# Shaping a nanobody against ubiquitin-related modifier 1

The binder covers a stretch of loop and helix, with neighboring strands, on the ubiquitin-related modifier 1 homolog from Aculeata. This surface mixes acidic side chains, small polar residues and exposed leucines. All structures and outcomes here are computed, not measured, with each effect resting on how a prediction model rates the interface.

Target sequence: MSIESSSVPVIIEFGGGAELLFDKKKKHSVDLPGNEWTIQKLLFWIKDNLLKERPELFMQGDTVRPGILVLVNDTDWELLGESNYNINSGDTILFISTLHGG

Starting nanobody: EVQLVESGGGLVQPGGSLRLSCAASGYTVDDGDNGWYRQAPGKGREFVAAISRSGNTNYADSVKGRFTISRDNSKNTVYLQMNSLRAEDTAVYYCAAVVYDYGRTLYWGQGTQVTVSS

Predicted starting complex, target first:
Amino acid sequence: MSIESSSVPVIIEFGGGAELLFDKKKKHSVDLPGNEWTIQKLLFWIKDNLLKERPELFMQGDTVRPGILVLVNDTDWELLGESNYNINSGDTILFISTLHGG
Amino acid sequence: EVQLVESGGGLVQPGGSLRLSCAASGYTVDDGDNGWYRQAPGKGREFVAAISRSGNTNYADSVKGRFTISRDNSKNTVYLQMNSLRAEDTAVYYCAAVVYDYGRTLYWGQGTQVTVSS
Repeated sequence: MSIESSSVPVIIEFGGGAELLFDKKKKHSVDLPGNEWTIQKLLFWIKDNLLKERPELFMQGDTVRPGILVLVNDTDWELLGESNYNINSGDTILFISTLHGG
Repeated sequence: EVQLVESGGGLVQPGGSLRLSCAASGYTVDDGDNGWYRQAPGKGREFVAAISRSGNTNYADSVKGRFTISRDNSKNTVYLQMNSLRAEDTAVYYCAAVVYDYGRTLYWGQGTQVTVSS
């Protein structure tokens, strides 16, 4: 099947309090512009386009802040290559905060 | 302690099938996310398949439709059924698990060799 080159549709979800960084909005249906998206590229896109709080509350360097779990279609991203995972059309990426440090 | 022991590798002809097993101890397989990676000579480890705690599966594009990950909770074992094998499937296959007991930890097995050759 041919995929048009204009976007990659994904669902981005936040839980465990991480949604507080995003105006309490848990689910975001997004068409990522272009193609060839990794989760690392997605993290910077989220910072620039969705994040409503200071970036260090979500990211540390080029990855998520410690204490945020990342699930791709319900599977821990560490089994899928972490930030290097290549995002497919229709993927759901869930960010869950498990630590609410001060 | 968490341990993962792979078995079932071997030599098989192209088009053939193998079933790999990953016997887990130190956790129950439905309390972790489990998966398979492979490593061909001179290459890095490559994701093959994963099964989440809830039973959702993920596959690398190169194996979709040919490989099936599954688990048997009564035997605490994760399986990889490999059908329609090709020469490029030749690799050492590693079982992997993310286990959430006492924090989040990734564990690896020691690997089992799969060789696809005529």

Residues are numbered sequentially along each chain, not by an antibody scheme. At the start, the binder's CDR2 faces target Asp74 and Thr75, while CDR1 reaches Asp76. CDR3 meets target Leu69, Asp76, Glu78 and Leu79, and framework residues Tyr37 and Phe47 rest on target Leu79 and Leu80, respectively. All substitutions are in the binder, and each variant is built on and compared with the best design so far.

## CDR2 and the Asp74 loop

Ser52→Ala with Ser54→Thr, both in CDR2, is favored by the calculation. Both serines donate hydrogen bonds to target Asp74. Ala52 gives up its bond but fits against Asp74 and Thr75, while Thr54 keeps its bond and adds a methyl group and closer contact. Binder Asn56 also gains a bond to Asp74, perhaps offsetting the loss. Both substitutions are carried forward.

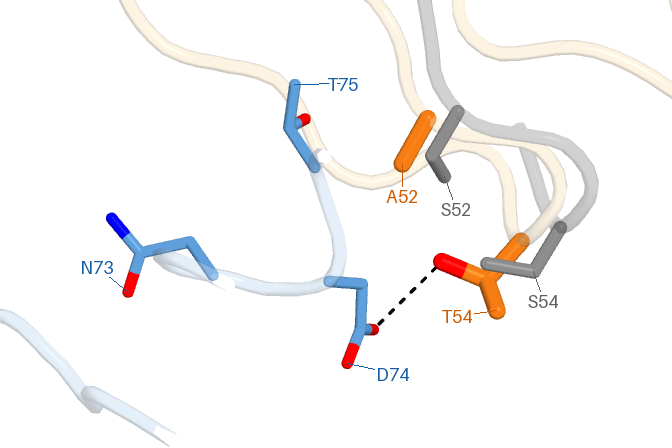
Ser52→Ala and Ser54→Thr beside Asn73, Asp74 and Thr75, with old side chains gray, new ones orange and target residues blue. These views use one predicted model apiece and draw its polar contacts as dashes; some don't hold up in repeat predictions, and the text doesn't count them.

With Asn56→His and Asn58→Ser, also in CDR2, computed binding goes down. Asn56 bonds to target Asp74, whereas histidine lies against Asn73 instead. Asn58 bonds to target Asn73, Thr75 and the Val72 backbone and touches Leu80, but the shorter serine only grazes Thr75. The amides seem better matched to this polar loop.

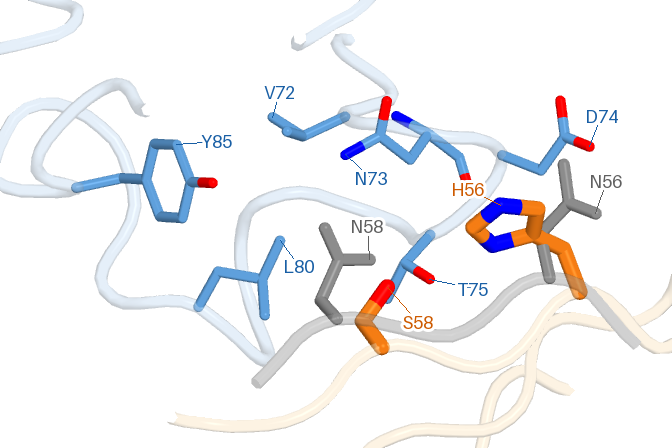
Asn56→His and Asn58→Ser near target Val72, Asn73, Asp74, Thr75 and Leu80.

## The loops around Asp76 and Glu78

Asn34→Arg in CDR1 with Tyr100→Lys in CDR3 scores below the best design so far. Position 34 only brushes target Leu79 with either side chain. Tyr100 lies against target Asp76 and hydrogen-bonds to it, while the flexible lysine finds no stable partner. Adding positive charge near an acidic surface is evidently not enough.

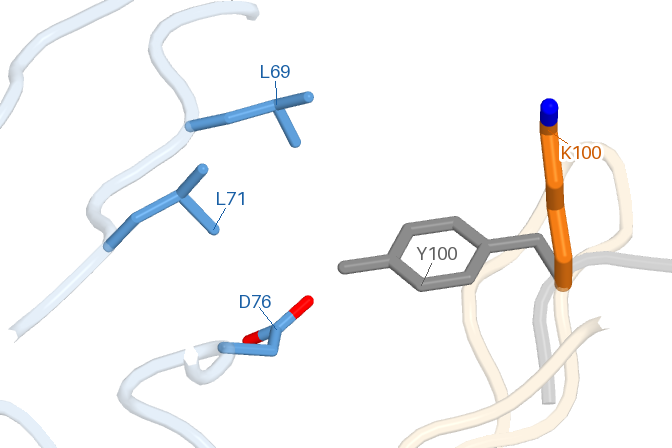
Tyr100→Lys with target Leu69, Leu71 and Asp76.

Asp33→Gln in CDR1 with Leu106→Phe in CDR3 is predicted to be severely damaging. Asp33 normally touches target Thr75 and bonds to the Asp76 backbone, and Leu106 leans on Glu78. Both replacements are larger and may crowd these sites, but the model cannot place the variant reliably, so the cause is uncertain.

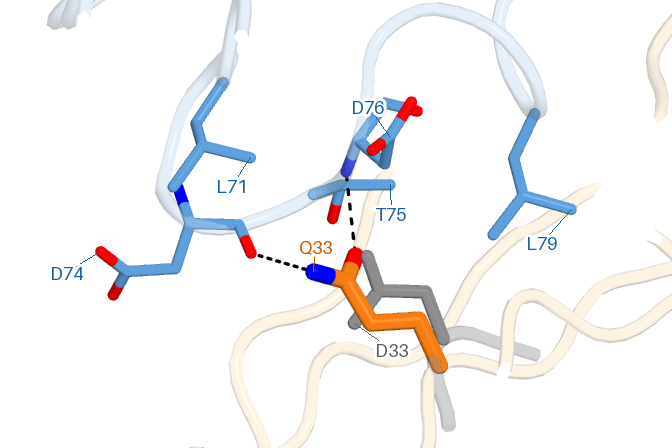
Asp33→Gln near target Asp74, Thr75, Asp76 and Leu79.

A variant carrying Asn58→Arg in CDR2 and Arg104→Val in CDR3 is far less likely to bind, by the model. Valine cannot reproduce the salt bridges from Arg104 to target Asp76 and Glu78, and a long arginine may not fit the hydrogen-bond network of Asn58. No dependable complex emerges, and either change could be responsible.

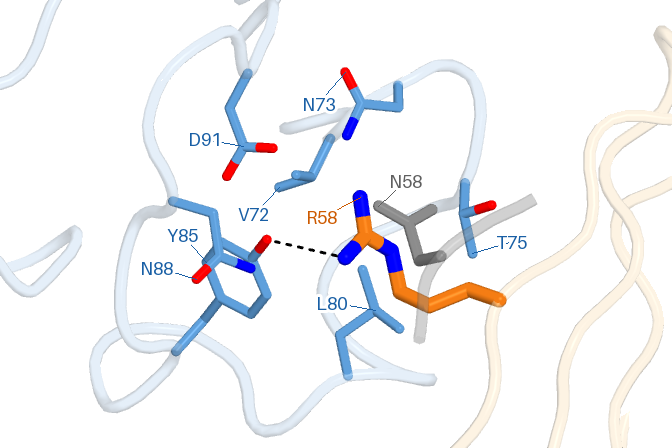
Asn58→Arg among target Val72, Asn73, Thr75, Leu80 and Tyr85.

The calculation disfavors Asp33→Ser in CDR1 with Asn56→Lys in CDR2. Ser33 keeps the bond to the target's Asp76 backbone but loses contact with Thr75. Lys56 trades a hydrogen bond to target Asp74 for a salt bridge. Elsewhere, CDR3 gains contacts, but binder Tyr37 loses a bond to the Gly81 backbone and binder Ala50 leaves Leu79. These losses may outweigh the new charge pair.

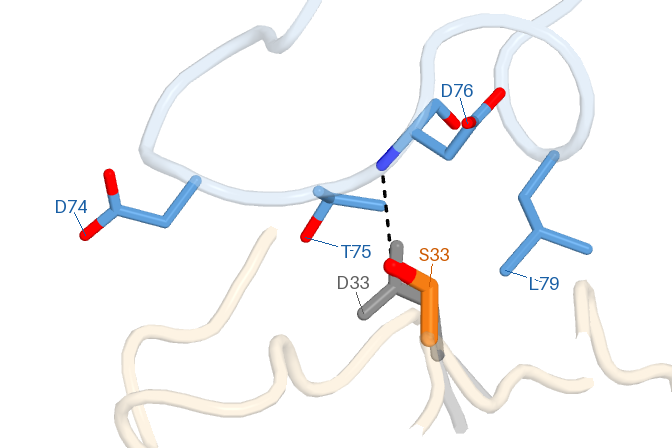
Asp33→Ser near target Asp74, Thr75, Asp76 and Leu79.

Computed binding falls sharply with Thr54→Ala in CDR2 and Tyr100→Phe in CDR3. Each removes a hydroxyl that bonds to a target carboxylate, Asp74 for Thr54 and Asp76 for Tyr100. The binder's position becomes uncertain, plausibly because the nonpolar replacements leave these acids less well satisfied.

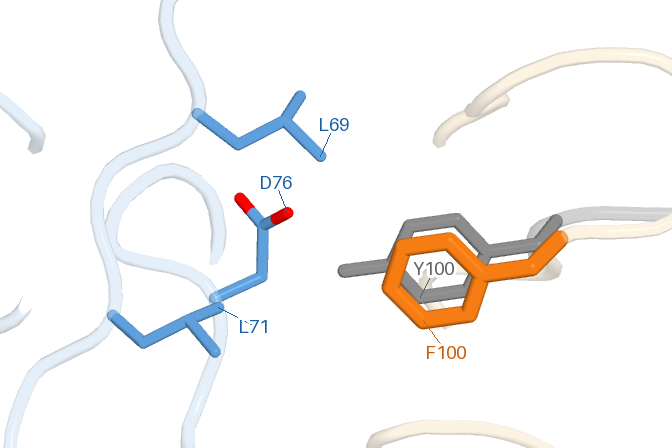
Tyr100→Phe facing target Leu69, Leu71 and Asp76.

## CDR1 beside Leu79

Asp33→Pro with Gly35→Tyr, both in CDR1, scores far below the best design so far. Proline restricts the backbone and lacks the polar side chain of Asp33, which bonds to the target's Asp76 backbone. Tyrosine puts a large ring where glycine just reaches target Leu79. Distortion or crowding could explain why no convincing complex forms.

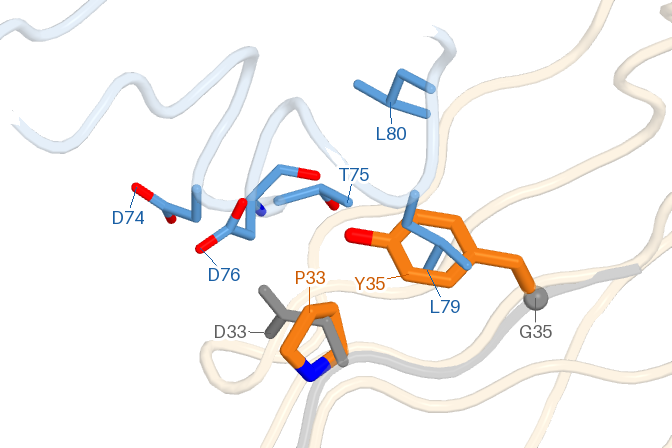
Asp33→Pro and Gly35→Tyr laid onto the earlier design's pose, near target Thr75, Asp76, Leu79 and Leu80.

Gly35→Leu in CDR1 with Tyr100→Phe in CDR3 is strongly disfavored by the calculation. Leucine might seem a natural partner for target Leu79, but the light contact made by glycine need not mean there is room. Phenylalanine again removes the hydroxyl that bonds to target Asp76. With the binding geometry unresolved, the effects cannot be separated.

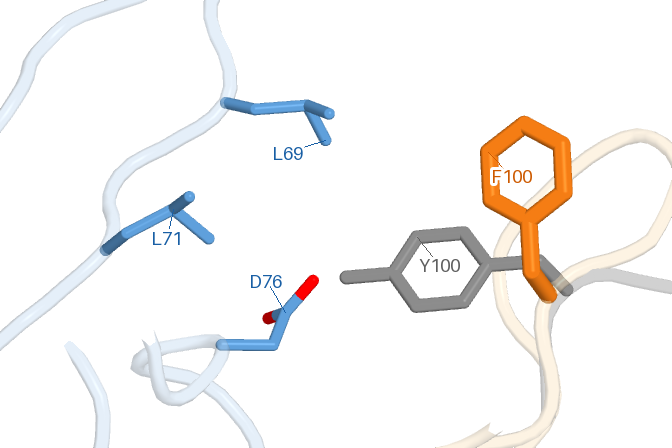
Tyr100→Phe laid onto the earlier design's pose, with target Leu69, Leu71 and Asp76.

## CDR2 and CDR3 along the acidic patch

Tyr59→Thr in CDR2 with Val98→Leu in CDR3 is predicted to be advantageous. Position 59 stays at the fringe, lightly touching target Asn88. Val98 contacts target Asp76 and Leu79, whereas the longer leucine spans Asp76 and Glu78. Binder Tyr100 loses its hold on Asp76, and Leu106 leaves Glu78, so the contacts do not readily explain the gain. Both substitutions are kept.

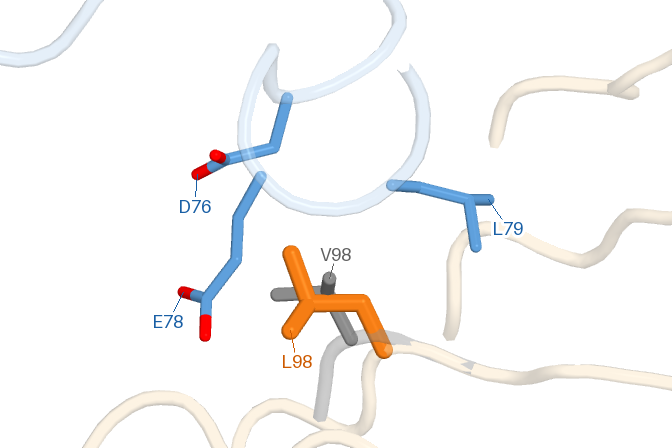
Val98→Leu beside target Asp76, Glu78 and Leu79.

Ala52→Ile with Thr59→Val, both in CDR2, makes binding much less likely, by the model. Ala52 sits against target Asp74 and Thr75, where a branched isoleucine may be too bulky. Valine removes a hydroxyl near target Asn88. Crowding at position 52 is a reasonable guess, though there is no trustworthy geometry to confirm it.

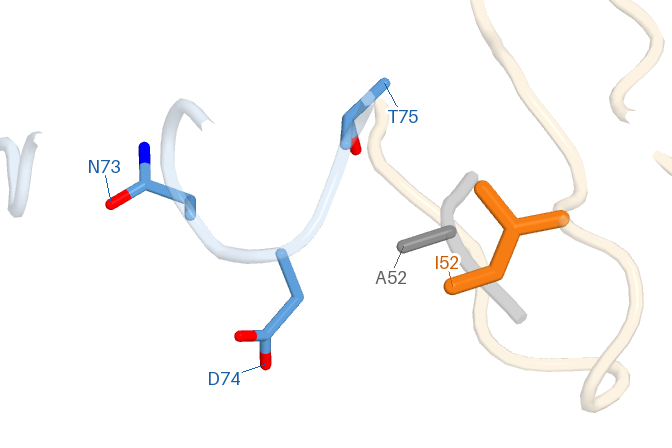
Ala52→Ile next to target Asn73, Asp74 and Thr75.

With Tyr100→His and Arg104→Ala in CDR3, computed binding drops steeply. Position 100 is by now only marginally in contact with target Asp76, and histidine leaves that unchanged. Alanine loses the arginine's contact with target Leu69 and its salt bridges to Asp76 and Glu78, merely skimming Glu78. The missing charge is the likelier cause.

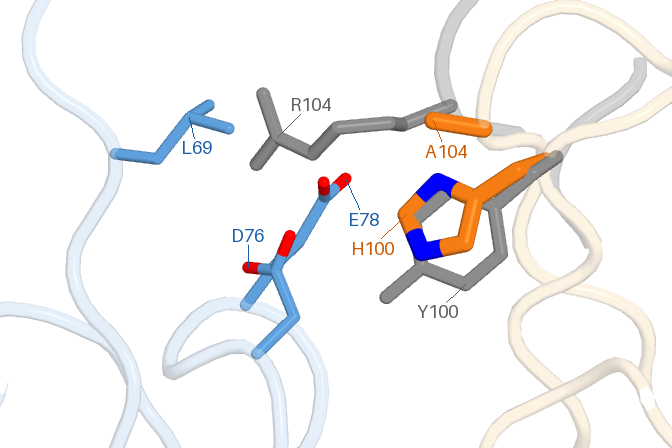
Tyr100→His and Arg104→Ala with target Leu69, Asp76 and Glu78.

Ala96→Val with Arg104→Lys, both in CDR3, scores above the best design so far. Valine turns a faint contact with target Leu79 into hydrophobic packing, and binder Leu106 joins it there. Lysine keeps the salt bridges to target Asp76 and Glu78, lying along Asp76 instead of Leu69. Covering the leucine while preserving the charge pairing probably helps, and both substitutions are carried forward.

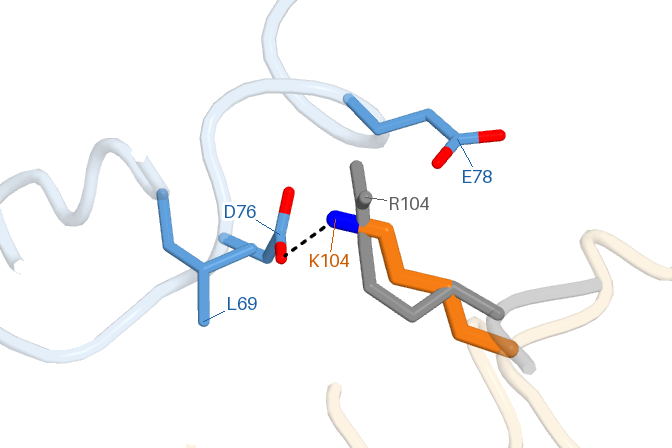
Arg104→Lys with target Leu69, Asp76 and Glu78.

## Around the Glu78–Leu80 helix and back to Asp74

The calculation heavily disfavors Gly35→Arg in CDR1 with Lys104→Leu in CDR3. Arginine puts bulk and charge beside the nonpolar target Leu79, while leucine cannot form salt bridges with Asp76 and Glu78. The binder no longer docks with any certainty, and both changes look chemically mismatched.

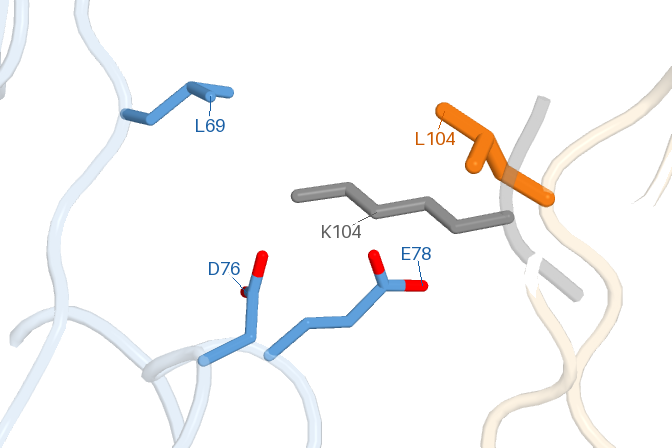
Lys104→Leu laid onto the earlier design's pose, near target Leu69, Asp76 and Glu78.

Asp33→Gly with Gly35→Lys in CDR1 is predicted to do major damage. Glycine strips away the side chain that meets target Thr75 and the Asp76 backbone, and may loosen the loop. Lysine adds a long, charged side chain beside target Leu79. The model settles on no reliable arrangement, although Lys104 is retained.

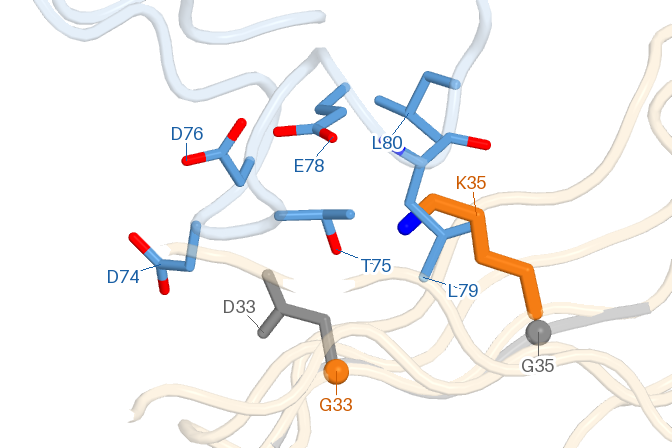
Asp33→Gly and Gly35→Lys laid onto the earlier design's pose, near target Thr75, Asp76, Glu78 and Leu79.

Leu98→Thr with Lys104→Arg in CDR3 lowers computed binding. The shorter threonine touches target Leu79 instead of Asp76 and Glu78. Arginine returns to target Leu69 and pairs with Asp76, but the salt bridge to Glu78 is gone. Arginine reaches both acids in earlier designs, so the loss may reflect this combination rather than arginine itself.

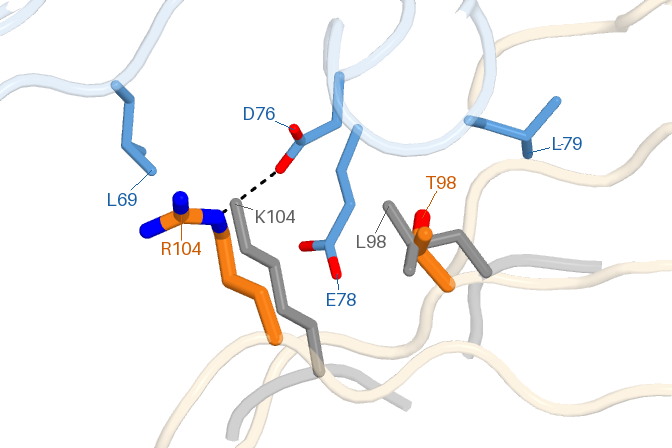
Leu98→Thr and Lys104→Arg with target Leu69, Asp76, Glu78 and Leu79.

Gly35→Val in CDR1 with Thr54→Lys in CDR2 scores far below the best design so far. Valine adds branched bulk near target Leu79. Lysine could in principle pair with target Asp74, but it replaces a compact threonine that already bonds to that acid. The predicted placement is too doubtful to show which matters more.

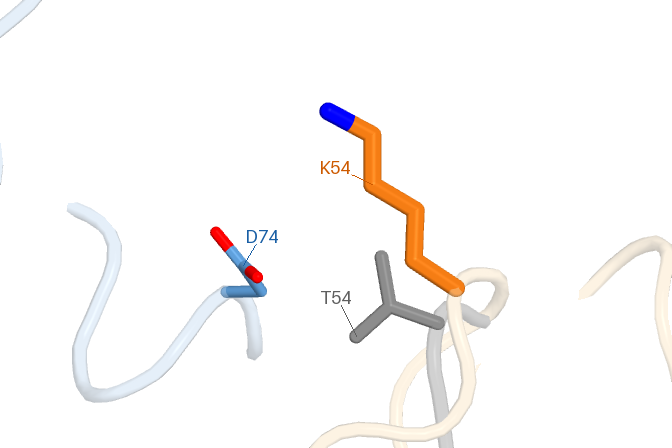
Thr54→Lys beside target Asp74.

## The whole interface

The best design overall carries Ser52→Ala, Ser54→Thr, Tyr59→Thr, Ala96→Val, Val98→Leu and Arg104→Lys. It scores far above the starting nanobody, and its interface is predicted with confidence.

Final sequence: EVQLVESGGGLVQPGGSLRLSCAASGYTVDDGDNGWYRQAPGKGREFVAAIARTGNTNTADSVKGRFTISRDNSKNTVYLQMNSLRAEDTAVYYCVALVYDYGKTLYWGQGTQVTVSS

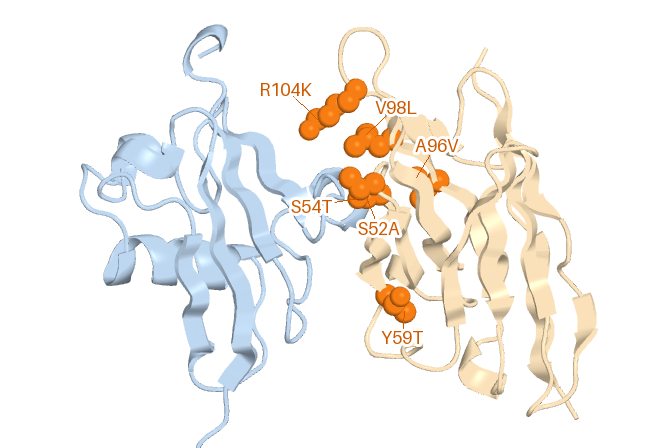
The whole final complex, with the target pale blue, the binder pale orange and side chains that differ from the start as orange spheres.

Along the target's Val72–Thr75 stretch, the predictions favor compact CDR2 side chains. Binder Ala52 fits closely, Thr54 and Asn56 donate hydrogen bonds to Asp74, and Asn58 links to Val72, Asn73, Thr75 and Tyr85. Binder Asp33 holds the target's Asp76 backbone, and the Thr59 backbone bonds to Asn88.

At target Asp76 and Glu78, they favor a long positive side chain at binder position 104, with Leu98 alongside. Target Leu79 and Leu80 suit hydrophobic cover from binder Tyr37, Phe47, Val96 and Leu106, with Tyr37 also bonding to the target backbone.

The predictions argue against an uncharged residue at 104, any enlargement of Gly35, bulk at 52, and replacing Asp33, Thr54, Asn56 or Asn58. Variants replacing Tyr100 also score lower, although it makes no firm contact in the final design. Positive charges introduced away from position 104 appear only in disfavored variants, despite the acidic surface. Because the substitutions come in pairs, these preferences are inferred from patterns, and no single change is isolated.